Client: The target is the molybdopterin synthase sulfur carrier subunit from Prolixibacteraceae: MESTIQVTCFAGLKKYFAGELTLNLVLPTAYENVLEEMKRINPEATEILDSCRIAACQTFVPLKSLMTSDEPIFIVPPSSGG

The starting antibody Fv, numbered sequentially along each chain, is: VH: QVQLVQSGAEVKKPGSSVKVSCKASGYTLSLVFTHWVRQAPGQGLEWIGYIDAFRDYAEYNQKFKDKATITADESTNTAYMELSSLRSEDTAVYYCARGIFYIDYWGQGTLVTVSS VL: DIQMTQSPSTLSASVGDRVTITCSASSSVKYLHWYQQKPGKAPKLLIYTTTNLFSGVPARFSGSGSGTEFTLTISSLQPDDFATYYCHQHSFSSNTFGQGTKVEVK

Co-folded model of the target and the binder:
């Protein structure tokens, strides 16, 4: 089933995306597939996205773990100052 | 259940140092930032810094960068803050707390008293 | 760094009163958080990201605002609500608390 996912982008990601955006993804899917969809939307962000972490519910999630619900997620680049 | 348990109260002399511990349970320390916040008697809350234990990277309030050292031990799921060159004005309750974008859970606080 | 100024510093109120506390930022902030603290206890989160009630927080608490001006409202003050309230702005490189607002019995 396709779900609408609320995504918040931080720091240098805002050069490539709106600070807040939505993605449509079929759940369940690995969290890393969120980053792959964002790369498809803007390929110029590939390098920065390859270095990002994803946070959900106030914790960082392993990228290979499954996203099973449509909870809001946050894309956090590794830059100093966060 | 998320819990942060801090080490007990300390009484220190000026010029010495102190290391406060913060044991996390109910979550993995490296999956969230650990913050340190102080509160002097009768005063408000003052942010000291945080640690990203996954990266072994600490960020500090400029006021505290020569005073505080924040570290973590992932094997014991414990964060630490060391205060150096203690003065009487460092007397305060020191809290650890967790959160990435906002602080959601706090430790019980550790009173550090600096007196002759 | 962003300065956060709360007003009033102290507020005398009775049970049942509508209480409003304001927090002003020296420059625009995206999100503001509110904490409650009772004497001898750690702070606890009330409202995160300006408007969202944290788990277990009574519905009489609400938050609003944007830019440089934010408010915490208690619609009908209860005995458990006499405490000190702090606003807090957070960015990855900056964390600032307001100086606090003490809500005390009239």
């Amino acid at each position: 089933m396709e779900s609408t996912i609320q995504v918040t982008c931080f720091a240098g990601l805002k050069k490539y995306f709106a600070g807040e955006l939505t993605l449509n993804l079929v759940l369940p899917t690995a969290y890393e597939n969120v980053l792959e969809e964002m790369k498809r939307i803007n390929p110029e962000a590939t390098e920065i996205l390859d270095s990002c972490r994803i946070a959900a519910c106030q914790t960082f999630v392993p990228l290979k773990s499954l996203m099973t619900s449509d909870e809001p997620i946050f894309i956090v680049p590794p830059s100093s100052g966060g | 259940q998320v819990q942060l348990v801090q080490s007990g109260a300390e009484v220190k002399k000026p010029g010495s140092s102190v290391k406060v511990s913060c044991k996390a349970s109910g979550y993995t320390l490296s999956l969230v930032f650990t913050h340190w916040v102080r509160q002097a008697p009768g005063q408000g809350l003052e942010w000291i810094g945080y640690i990203d234990a996954f990266r072994d990277y600490a960020e500090y309030n400029q006021k505290f960068k020569d005073k505080a050292t924040i570290t973590a031990d992932e094997s014991t799921n414990t964060a630490y803050m060391e205060l150096s060159s203690l003065r009487s004005e460092d007397t305060a309750v020191y809290y650890c707390a967790r959160g990435i974008f906002y602080i959601d859970y706090w430790g019980q606080g550790t009173l550090v008293t600096v007196s002759s | 760094d962003i300065q956060m100024t709360q007003s009033p510093s102290t507020l005398s109120a009775s049970v049942g009163d509508r209480v409003t506390i304001t927090c002003s930022a020296s420059s625009s902030v995206k999100y503001l958080h509110w904490y409650q603290q009772k004497p001898g206890k750690a702070p606890k989160l009330l409202i995160y990201t300006t408007t969202n009630l944290f788990s277990g927080v009574p519905a009489r608490f609400s938050g609003s605002g944007s830019g440089t001006e934010f408010t915490l409202t208690i619609s009908s003050l209860q005995p458990d609500d006499f405490a000190t309230y702090y606003c807090h702005q957070h960015s990855f490189s900056s964390n600032t608390f307001g100086q606090g607002t003490k809500v005390e019995v009239k």

Consultant: All structures and binding outcomes here are computed predictions, not laboratory measurements.

Client: What does heavy D52E/light S93Y do?

Consultant: This design is expected to be a weaker binder than the start. Heavy Asp52 forms a salt bridge with target Arg53, whereas the longer glutamate only grazes target Val76. Light Tyr93 adds little, and the pose shifts. The lost charge pair is a plausible cause.

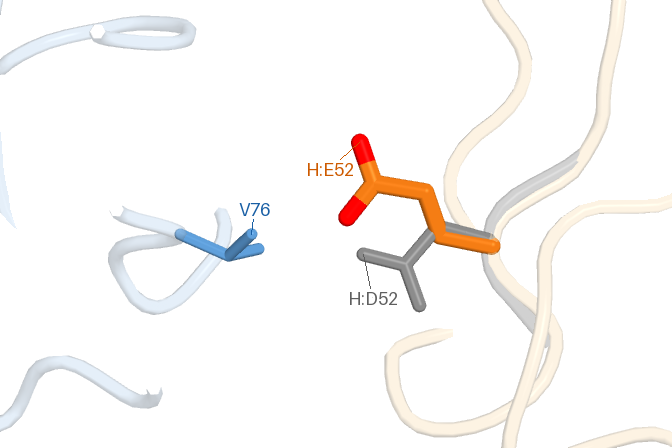
Heavy D52E near target Val76, with the old binder overlaid on the new pose: old side chain gray, new orange, target blue. These views use one predicted model apiece and draw its polar contacts as dashes; the text counts only contacts that most of the models share.

Client: And heavy G99Y/D104S?

Consultant: Expect a much weaker binder, with no reliable pose. In the start, heavy Asp104 hydrogen-bonds to target Gln58, which heavy Gly99 brushes. Tyrosine may crowd that spot, or serine may fall short of it.

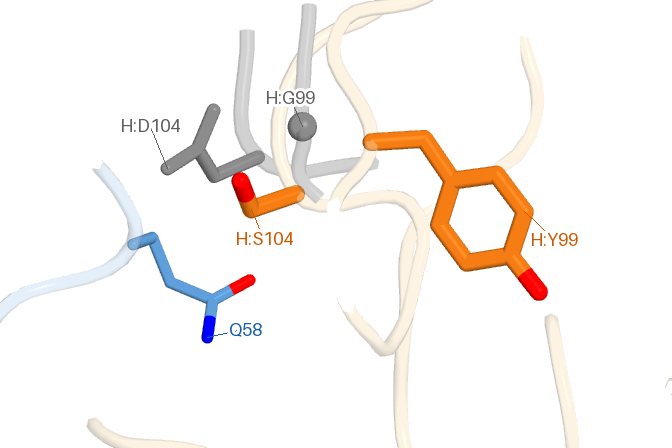
Heavy G99Y/D104S with target Gln58.

Client: How about heavy V32L/light F92K?

Consultant: It is expected to bind more weakly. Heavy Leu32 gains packing against target Gln58, but heavy Asp104 loses its hydrogen bond there. Light Phe92 rests on target Phe10 and Val76, a greasy surface probably ill suited to lysine, which finds no lasting partner.

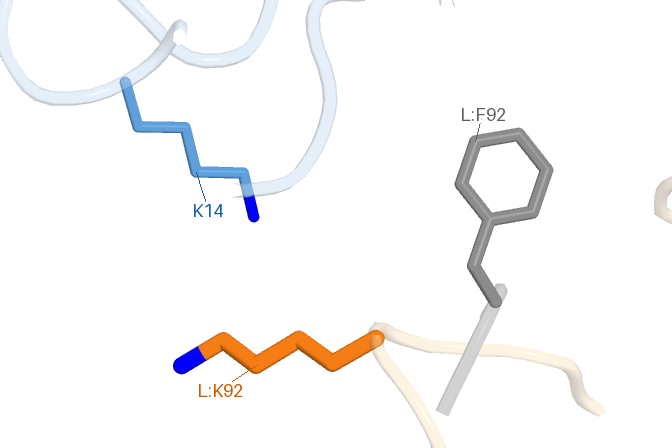
Light F92K and target Lys14, with the old binder overlaid on the new pose.

Client: What about heavy L31F/F101L?

Consultant: Predicted binding is about the same, so the start remains the incumbent. Heavy 31 bonds to target Phe60 backbone to backbone, with either side chain. Heavy Leu101 gives up target Ala55 and Val76 but keeps Phe10, Phe74 and its backbone bond to Gln58, so a smaller hydrophobe apparently suffices.

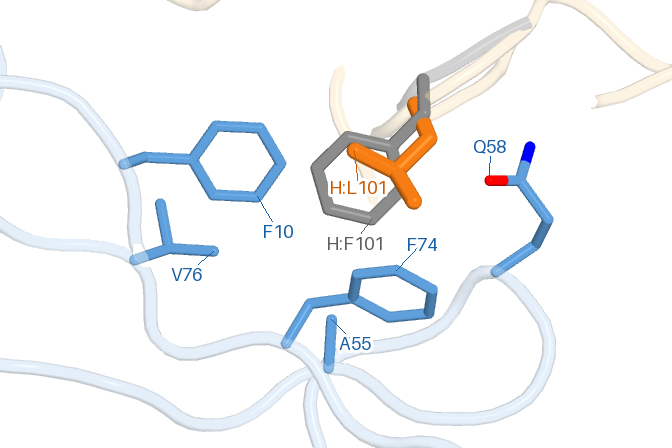
Heavy F101L among target Phe10, Ala55, Gln58, Phe74 and Val76.

Client: Does heavy F54D/Y102H change things?

Consultant: It is expected to be an equally strong binder. Heavy 54 trades packing on target Arg53 for a salt bridge with it. Heavy His102, another ring, preserves the tyrosine's packing and backbone bond with target Gln58.

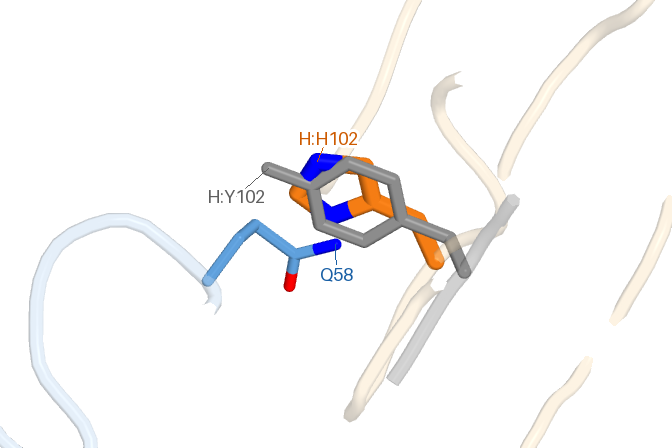
Heavy Y102H beside target Gln58.

Client: And light V29S/Y31W?

Consultant: This one is expected to be a stronger binder and becomes the incumbent. Neither original residue holds the target steadily, nor does light Ser29. Light Trp31, however, lies against target Thr8 and Phe10. Its broader ring probably covers surface the tyrosine misses, though the mutations are not tested separately.

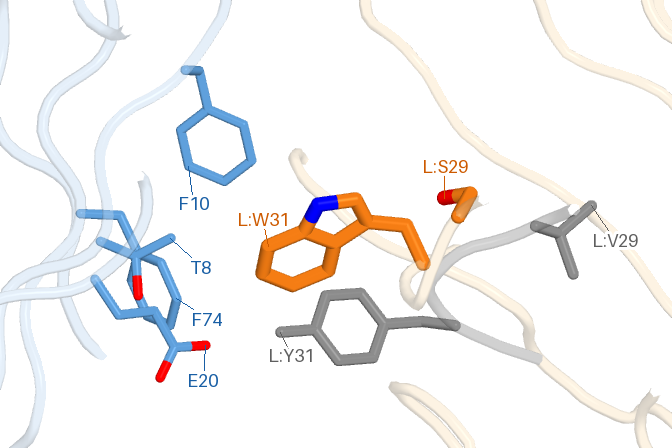
Light V29S/Y31W with target Thr8, Phe10, Glu20 and Phe74.

Client: What happens with heavy V32M/Y102S?

Consultant: A much weaker binder than the incumbent is expected. Heavy Met32 reaches target Thr59, but heavy Ser102 only skims target Gln58, losing the tyrosine's packing and backbone bond. Heavy Phe101 and Asp104 also lose their bonds to Gln58, suggesting that the ring at 102 braces the loop.

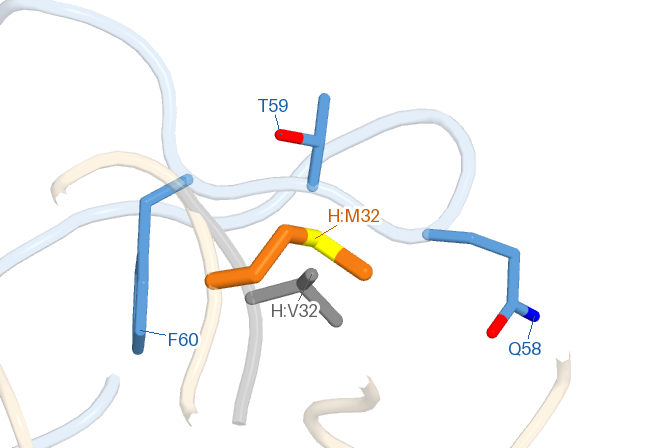
Heavy V32M near target Gln58, Thr59 and Phe60.

Client: And heavy I100R/Y102F?

Consultant: This is expected to be a far weaker binder, and its placement is uncertain. The incumbent's heavy Ile100 nestles against target Gln58, Thr59 and Phe60, where a long, charged arginine may not fit. Phenylalanine keeps a ring at heavy 102, making it the less likely culprit.

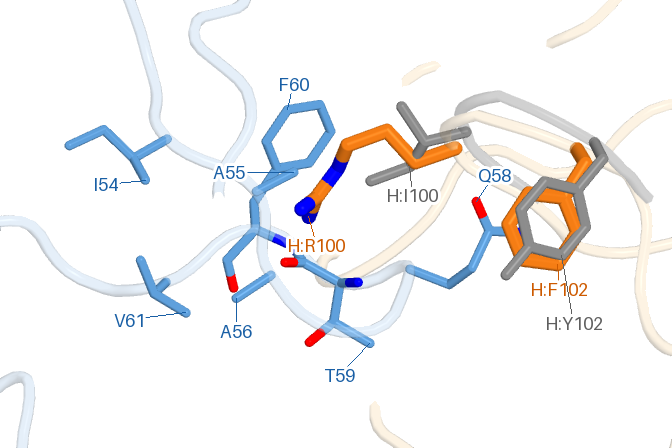
Heavy I100R/Y102F overlaid on the earlier pose, near target Gln58, Thr59 and Phe60.

Client: How does heavy Y50S/F101K fare?

Consultant: The prediction is a weaker binder. Heavy 50 loses only a glancing touch on target Ser79. Heavy Lys101 keeps much the same contacts as leucine, but brings a charge beside target Phe10 and Phe74, which is probably costly. Light Phe92 also leaves target Phe10 and Val76.

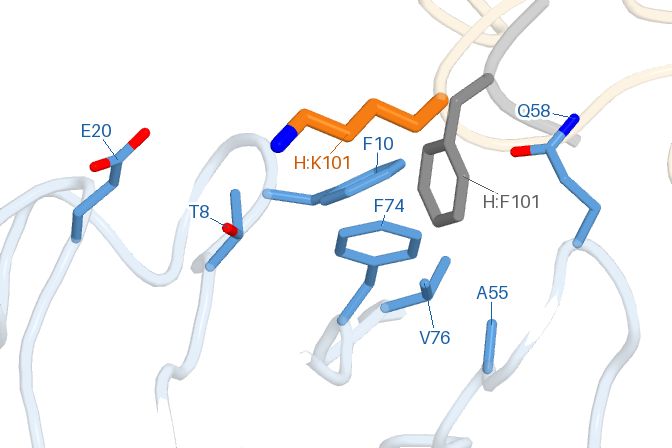
Heavy F101K amid target Phe10, Ala55, Gln58, Phe74 and Val76.

Client: What of heavy I100V/light F92H?

Consultant: That design is expected to be a much weaker binder. The shorter heavy Val100 keeps target Phe60 and gains Ala55, but releases Gln58 and Thr59. The more polar light His92 keeps target Phe10 while swapping Val76 for Ala11. Either could loosen the hydrophobic fit.

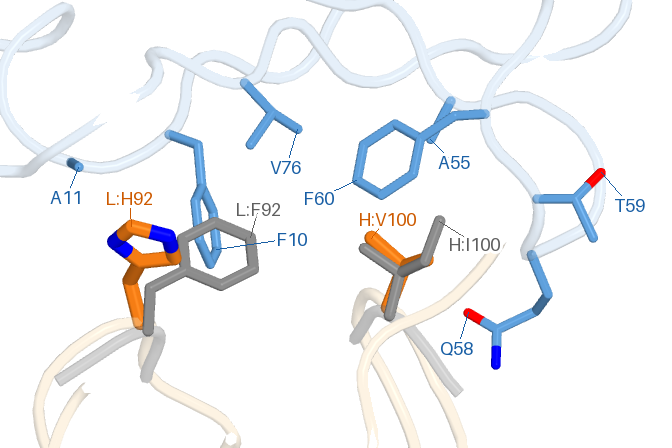
Heavy I100V/light F92H with target Phe10, Ala11, Ala55, Gln58, Thr59, Phe60 and Val76.

Client: And heavy G99D/light F92W?

Consultant: Expect a far weaker binder, with no trustworthy pose to inspect. As with tyrosine, heavy 99 may lack room for a side chain beside target Gln58. Light Trp92 could also be too bulky against target Phe10 and Val76.

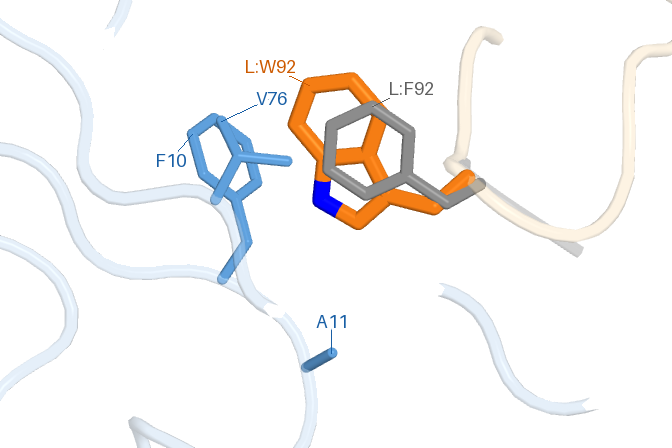
Light F92W overlaid on the earlier pose, by target Phe10, Ala11 and Val76.

Client: What does heavy F33W/Y50M give?

Consultant: Predicted binding is much weaker. Heavy Trp33 retains the phenylalanine's contact with target Phe60 and adds Val76, while heavy Met50 drops a faint contact with target Ser79. Heavy Asp104 loses its bond to target Gln58, but the contacts hardly explain so large a fall.

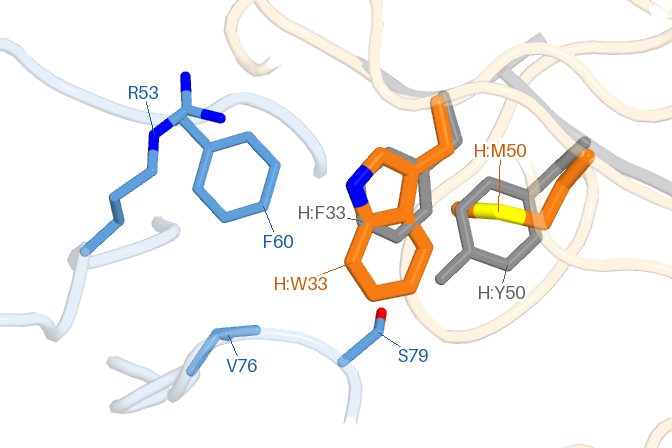
Heavy F33W/Y50M with target Arg53, Phe60, Val76 and Ser79.

Client: How about light T51S/S91L?

Consultant: It is expected to be a stronger binder, and takes over as incumbent. Light 51 has no stable target contact either way. Light Ser91 has none either, but leucine there reaches target Phe10, joining light Trp31 and Phe92. Further burial of that ring is the likely benefit.

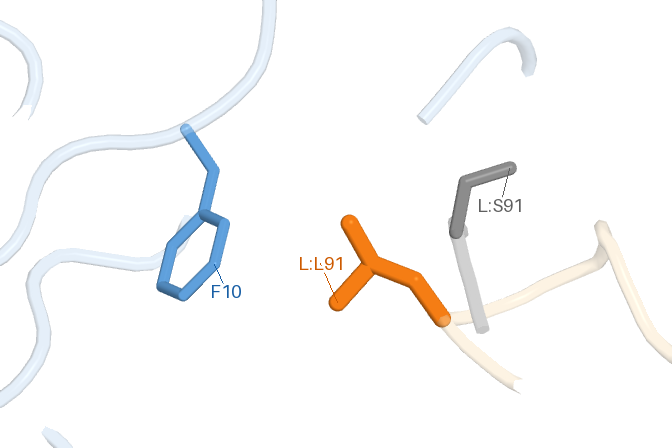
Light S91L beside target Phe10.

Client: And heavy R55E/light H90G?

Consultant: A stronger binder is expected, so this becomes the incumbent. Heavy Arg55 puts a positive charge beside target Arg53; glutamate turns that into a salt bridge. It keeps the packing on target Pro78 and hydrogen-bonds to Ser79 and Ser80, while heavy Asp52 gains a bond to Ser79. Light 90 stays off the target, so the charge reversal is the likelier cause.

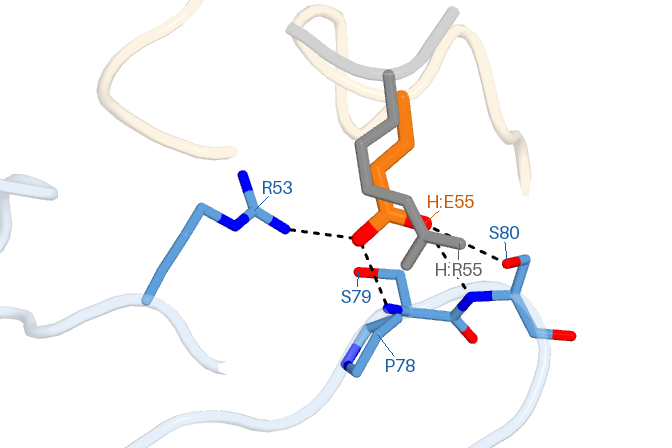
Heavy R55E with target Arg53, Pro78, Ser79 and Ser80.

Client: What about heavy Y57R/light F92L?

Consultant: It is expected to be a much weaker binder. Heavy Tyr57 lies against target Ser79 and Ser80, whereas arginine merely brushes Ser79, and heavy Asp52 and Glu55 lose their bonds to that serine. Light Leu92 scarcely reaches target Phe10 and Val76. Both lost rings may matter.

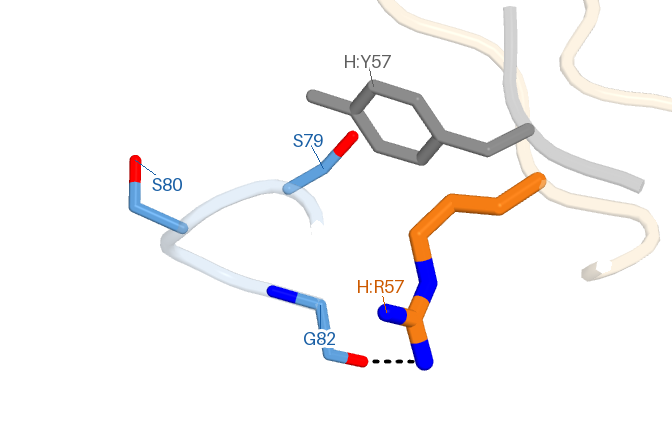
Heavy Y57R near target Ser79, Ser80 and Gly82.

Client: Which design is best overall?

Consultant: The one carrying heavy R55E and light V29S/Y31W/T51S/H90G/S91L. It is expected to be a much stronger binder than the start, with a confidently modelled interface: VH: QVQLVQSGAEVKKPGSSVKVSCKASGYTLSLVFTHWVRQAPGQGLEWIGYIDAFEDYAEYNQKFKDKATITADESTNTAYMELSSLRSEDTAVYYCARGIFYIDYWGQGTLVTVSS VL: DIQMTQSPSTLSASVGDRVTITCSASSSSKWLHWYQQKPGKAPKLLIYTTSNLFSGVPARFSGSGSGTEFTLTISSLQPDDFATYYCHQGLFSSNTFGQGTKVEVK

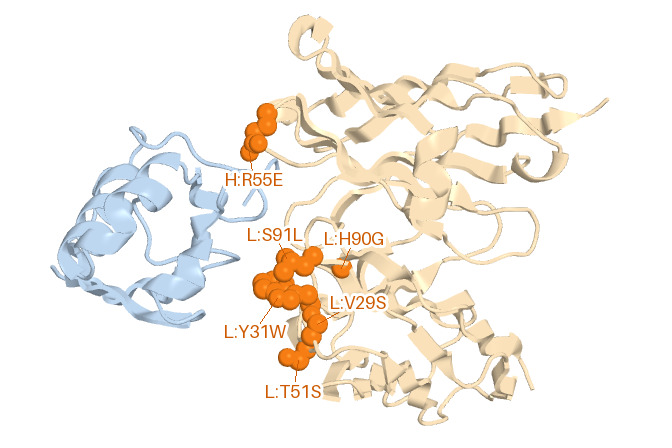
The final complex, target pale blue and binder pale orange, with side chains that differ from the start as orange spheres.

Client: So what does this target want from a binder?

Consultant: The predictions favor hydrophobic cover around target Phe10, from light Trp31, Leu91 and Phe92 and from phenylalanine or leucine at heavy 101, which also meets target Phe74. Around target Arg53, Ser79 and Ser80 they favor heavy Asp52 and Glu55, with Tyr57 alongside.

Between those patches, heavy Ile100 and Phe33 pack against target Phe60, which also bonds to the backbone of heavy 31. Target Gln58 takes hydrogen bonds from heavy Asp104 and the backbone of heavy 101 and 102, with tyrosine or histidine suiting 102.

The predictions disfavor charges on the hydrophobic patch, positive charge near target Arg53, lengthening heavy Asp52, and replacing heavy Gly99, heavy Ile100 or light Phe92. Since every design pairs mutations, each single-position preference is an inference.